Designing a nanobody against the sulfur carrier protein ThiS

The target is the bacterial sulfur carrier protein ThiS.

Target sequence: MIKTIINGKEAEIQKNSTLAEVIALYKLNPERVVAEVNGNVLTRDKYSDTLINNGDRVELINFVGGG

Starting nanobody, numbered sequentially along the chain: QVQLQESGGGLVQPGGSLTLSCAASGYGVILHLAGWFRQAPGKENEGVAAIEIADGAATYADSVKGRFTISRDNAKDTVYLRMNSLKPEDTAIYYCASVFRSLITRQYRLYWGQGTQVTVSS

Every structure and every change in binding described here is a computational prediction, and none is confirmed by measurement.

1. When introduced together into the starting binder, A34Y and G35Y are predicted to impair binding severely. Both positions lie in CDR1, where the original alanine and glycine only graze the target's F63. With two tyrosines there, the binder cannot be placed reliably on the target, so we have no new contacts to inspect. The rings may need more room than is available, though we cannot tell which matters more. The starting design remains the current lead.

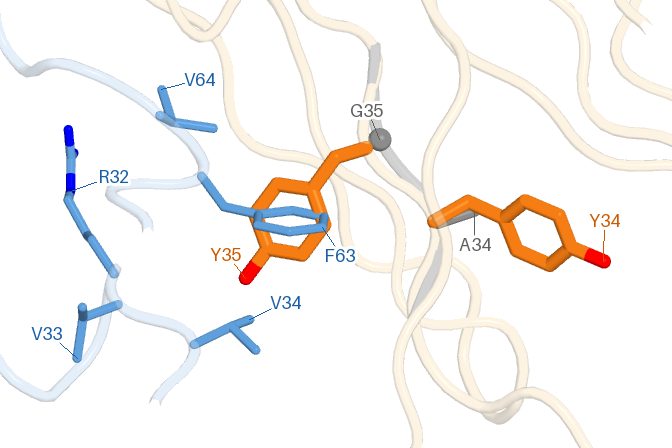
A34Y and G35Y, laid onto the earlier pose near target V34, F63 and V64, with old side chains gray, new ones orange and target residues blue. These views use one predicted model apiece and draw its polar contacts as dashes; some don't hold up in repeat predictions, and the text doesn't count them.

2. Carrying L33V and Y108E, the modelled complex appears far less stable than the current lead. In the lead, L33 of CDR1 rests against target F63. Y108, in CDR3, lies against target V41 and T43, and its backbone hydrogen-bonds to that of V41. The variant has no dependable pose. Shortening the leucine and trading the ring for a carboxylate could each cost nonpolar contact, but this trial does not separate them, and we keep neither.

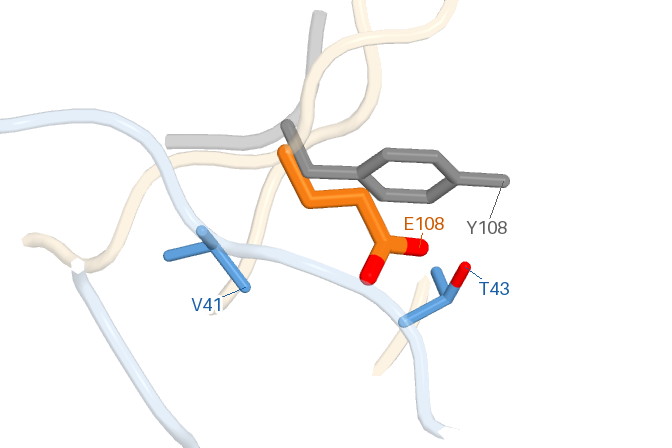
Y108E, laid onto the earlier pose beside target V41 and T43.

3. It seems from the prediction that Y108R, placed alone in the current lead, is strongly unfavorable to binding. The tyrosine's fit against target V41 and T43 again gives way to an uncertain pose. Arginine is long, flexible and charged, and it may be a poor replacement for a flat ring over a valine and a threonine. The tyrosine stays.

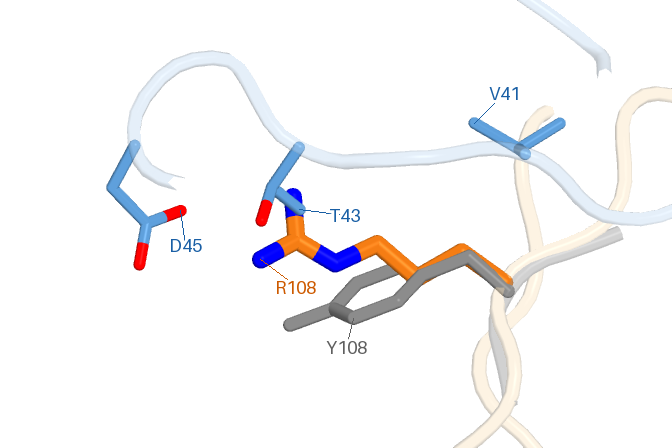
Y108R, laid onto the earlier pose near target V41, T43 and D45.

4. For R109K, the model indicates improved binding to the target. This is the next residue along CDR3, where the arginine only brushes the target loop formed by G39, N40 and V41. The lysine makes hydrogen bonds to the backbone of G39 and to N40. Both side chains are positive, so the gain probably comes from geometry, with the compact amino group fitting this loop better than the broad guanidinium. The R109K variant becomes the current lead.

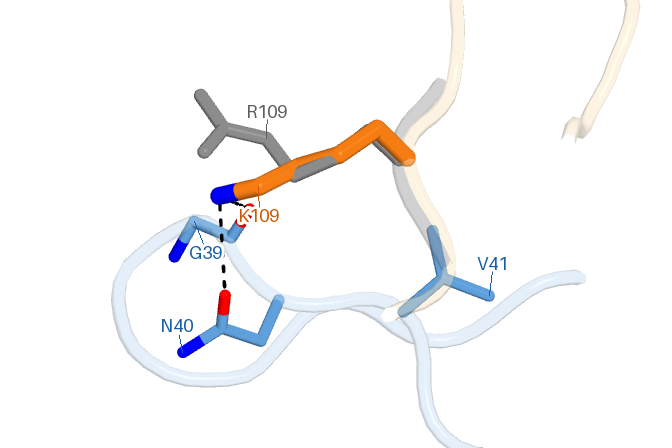
R109K beside target G39, N40 and V41.

5. Variant L33Y has a lower predicted affinity for the target than the current lead. The leucine contacts target F63, while the tyrosine keeps that contact and also reaches target V34. We might expect the wider coverage to help, so the contacts do not explain the loss. We continue with leucine.

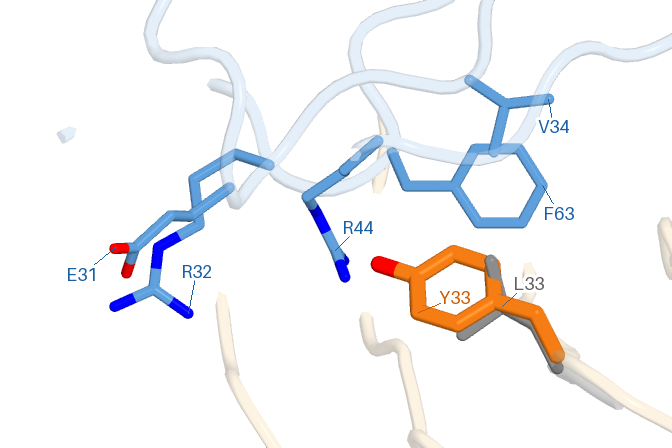
L33Y among target residues including V34, R44 and F63.

6. After T59D, the binder is expected to gain affinity over the current lead. The threonine, in CDR2, sits against target V64. The aspartate preserves that contact and adds a salt bridge to target R32. The binder's framework residue K65 now also lies close to R32, a potentially repulsive pairing, but the favorable charge pair appears to outweigh it. We carry T59D forward along with R109K.

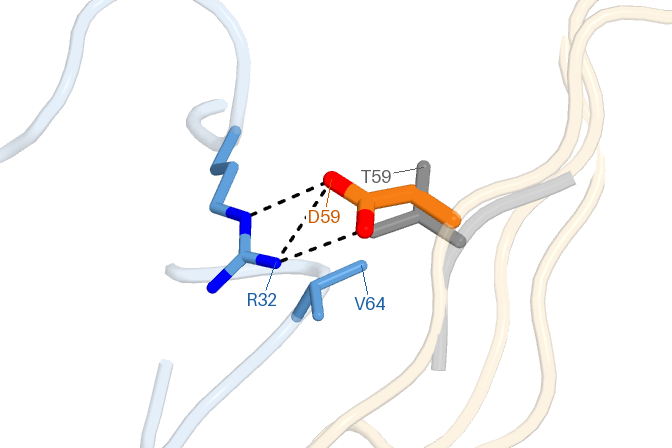
T59D with target R32 and V64.

7. When introduced into this binder, D59T and Y108R together are predicted to weaken binding drastically. The first substitution removes the acid that pairs with target R32, and the second removes the ring that covers target V41 and T43. No trustworthy pose emerges. This is in effect trial 3 with K109 present, so the lysine evidently does not rescue the combination. The current lead keeps D59 and Y108.

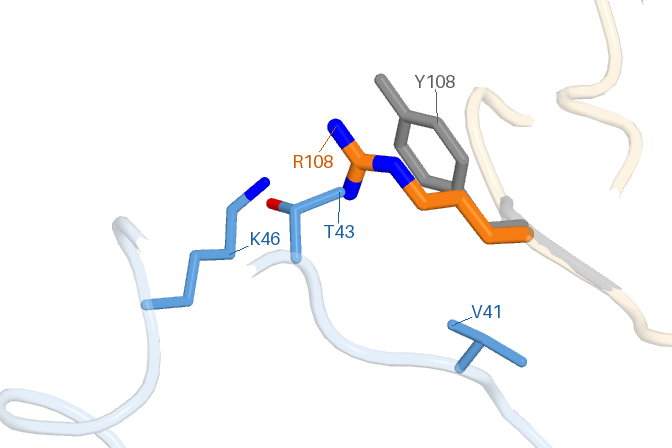
Y108R, laid onto the earlier pose near target V41, T43 and K46.

8. Carrying G35W, the computed complex appears much less stable than the current lead. Where the glycine hardly meets target F63, the tryptophan presses against both F63 and target V34. The cost shows up in the binder's CDR3, where A97 loses F63 and L110 loses both F63 and target E36. The bulky indole probably displaces contacts that were already well arranged. That reading also fits trial 1, which included a tyrosine here. We retain the glycine.

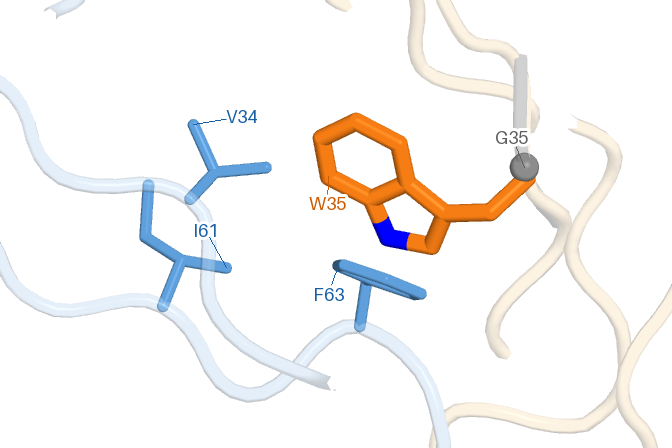
G35W with target V34, I61 and F63.

9. It seems that A34S, when placed in the current lead, makes little difference to predicted binding. Like the alanine, the serine has only a marginal contact with target F63. Adding a hydroxyl changes the size very little and creates no new interaction with the target, which is consistent with the result. The lead is unchanged.

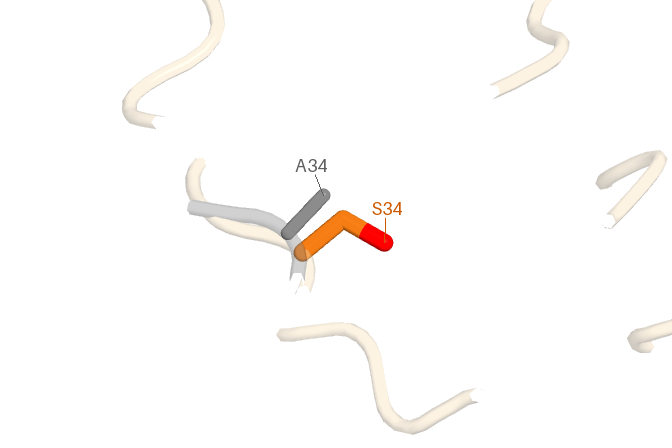
A34S, with no target residue close enough to be drawn.

10. For L33M with K109N, the model indicates greatly impaired binding. The methionine keeps the leucine's contact with target F63 and extends to target V34. The asparagine still hydrogen-bonds to the backbone of target G39, but the lysine's bond to target N40 is gone, as is its positive charge. Elsewhere in the binder, A97 comes away from F63 and L110 from target E36. The shorter reach at 109 or a disturbed fit around F63 could be responsible, and we cannot apportion the loss. Both substitutions are dropped.

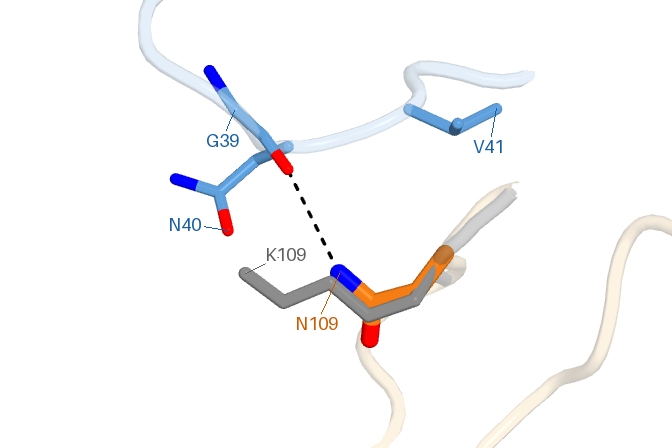
K109N beside target G39, N40 and V41.

11. Variant A57S has about the same predicted affinity as the current lead. Position 57 is in CDR2, but neither alanine nor serine makes a persistent contact with the target. The added hydroxyl apparently has nothing there to engage, and we keep the alanine.

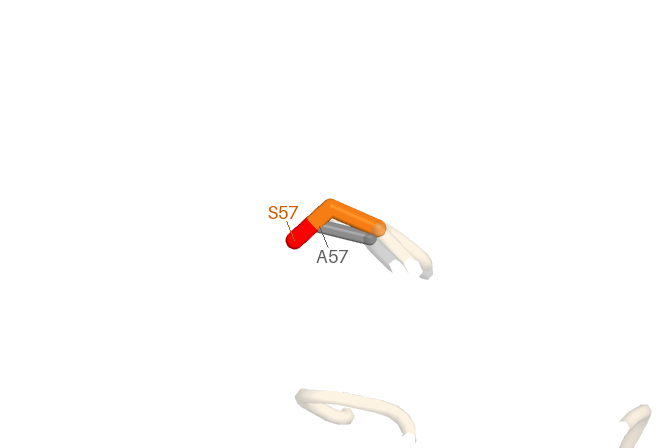
A57S, with no target residue near enough to appear.

12. After L33Y and A34S together, the binder is expected to show a gain in affinity over the current lead. The tyrosine contacts target V34 as well as F63, where the leucine reached only F63, and the serine remains at the fringe of F63. These are the contacts we saw with each substitution separately, yet L33Y was unfavorable in trial 5 and A34S was neutral in trial 9, so the contacts do not account for the gain. The serine might help CDR1 accommodate the ring. However, trial 5 also lacked D59, so the changed background could matter too. The pair joins T59D and R109K in the current lead.

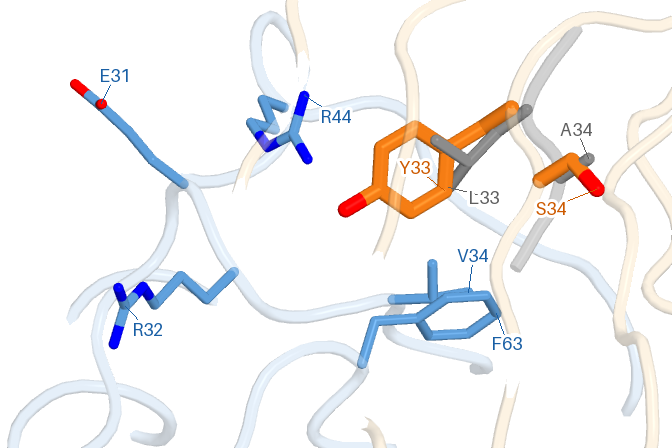
L33Y and A34S near target V34, R44 and F63.

13. When introduced into this updated binder, A57S has essentially no predicted effect on binding. As before, position 57 forms no lasting contact with the target, whichever residue it holds. The changes in CDR1 do not seem to give the serine a role, and the current lead stands.

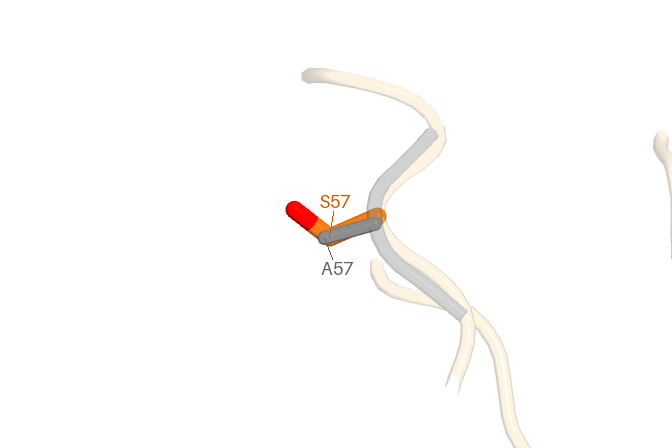
A57S in the updated binder, with no target residue within drawing range.

14. Carrying Y108R, the complex is modelled as far less stable than the current lead. This time we can inspect the pose. The arginine keeps the backbone hydrogen bond to target V41 and lies against V41 and T43, just as the tyrosine does, so the contacts alone do not explain the drop. One inference fits every variant at this position, including the one with glutamate: the patch prefers a rigid, uncharged ring to a flexible, charged chain. Y108 is retained.

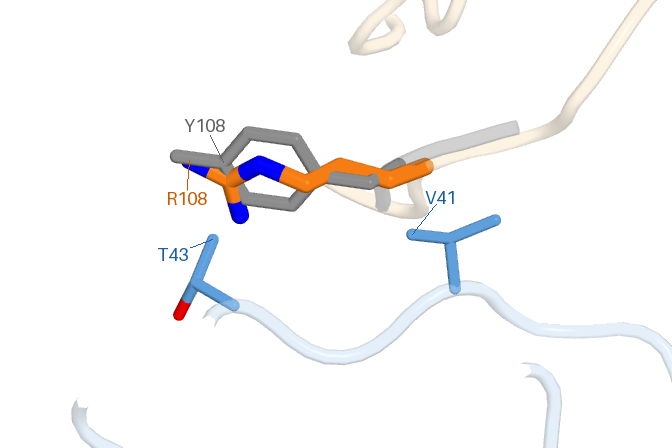
Y108R against target V41 and T43.

15. It seems that H32D with A57S, placed in the current lead, is of little consequence for predicted binding. The histidine in CDR1 only skims target T43, and the aspartate makes no consistent contact at all. Position 57 again stays clear of the target. Both sites appear peripheral, and neither substitution is carried forward.

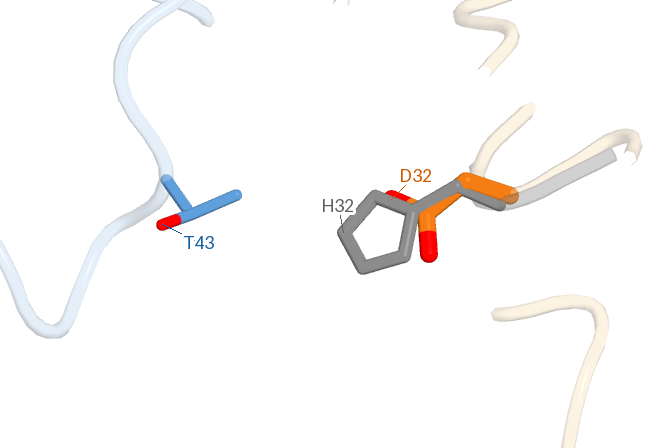
H32D near target T43.

16. For A97L, the model indicates sharply impaired binding. The alanine, at the base of CDR3, contacts target F63, and so does the leucine. The binder's V48 even gains a backbone hydrogen bond with F63. But the binder's L110 loses F63, and its framework residue W112 loses target I61. As in trial 8, a larger side chain beside F63 seems to push its neighbors out of position. We keep the alanine.

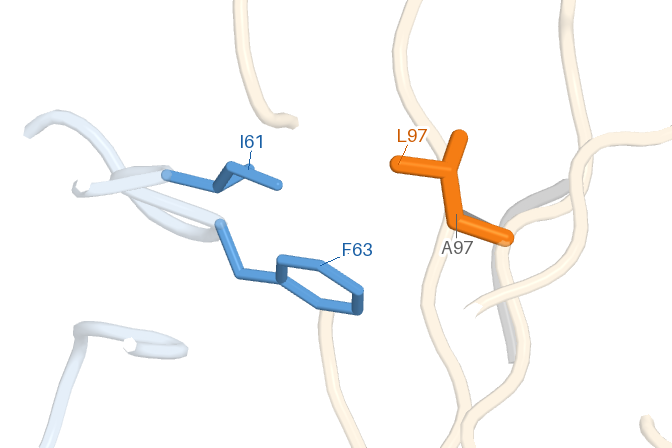
A97L with target I61 and F63.

The best design overall is the lead from trial 12. It carries L33Y, A34S, T59D and R109K, its modelled interface is confident, and it is predicted to bind far better than the starting nanobody.

Final sequence: QVQLQESGGGLVQPGGSLTLSCAASGYGVILHYSGWFRQAPGKENEGVAAIEIADGAADYADSVKGRFTISRDNAKDTVYLRMNSLKPEDTAIYYCASVFRSLITRQYKLYWGQGTQVTVSS

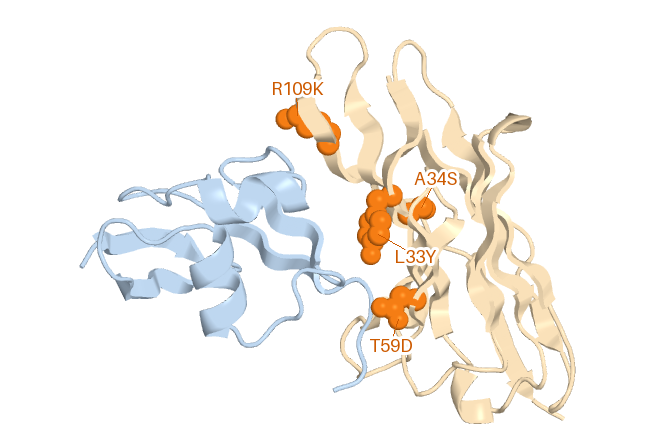
The final complex, with the target pale blue, the binder pale orange and the side chains that differ from the start shown as orange spheres.

So what does ThiS want from a binder? The predictions favor a close, largely nonpolar fit around target F63, I61 and V34. In the final model, binder Y33, F37, A50, A97 and L110 surround F63, while F37, L110 and W112 meet I61, and Y33 and V99 cover V34. Binder positions 35 and 97 do best as glycine and alanine, and tyrosine at 33 is favored only in the design that also has S34 and D59.

Around that core, the predictions favor tyrosine at binder position 108 over target V41 and T43, lysine at 109 to hydrogen-bond with target G39 and N40, and aspartate at 59 to pair with target R32. The final model also shows a salt bridge from binder E52 to target R44 and a backbone hydrogen bond from binder G47 to target G65, although no trial probes them. Binder positions 32 and 57 offer little with the residues tried. What the predictions tell us to avoid is a charged replacement for Y108, and extra bulk at 35 or 97 that unseats the existing contacts with target F63.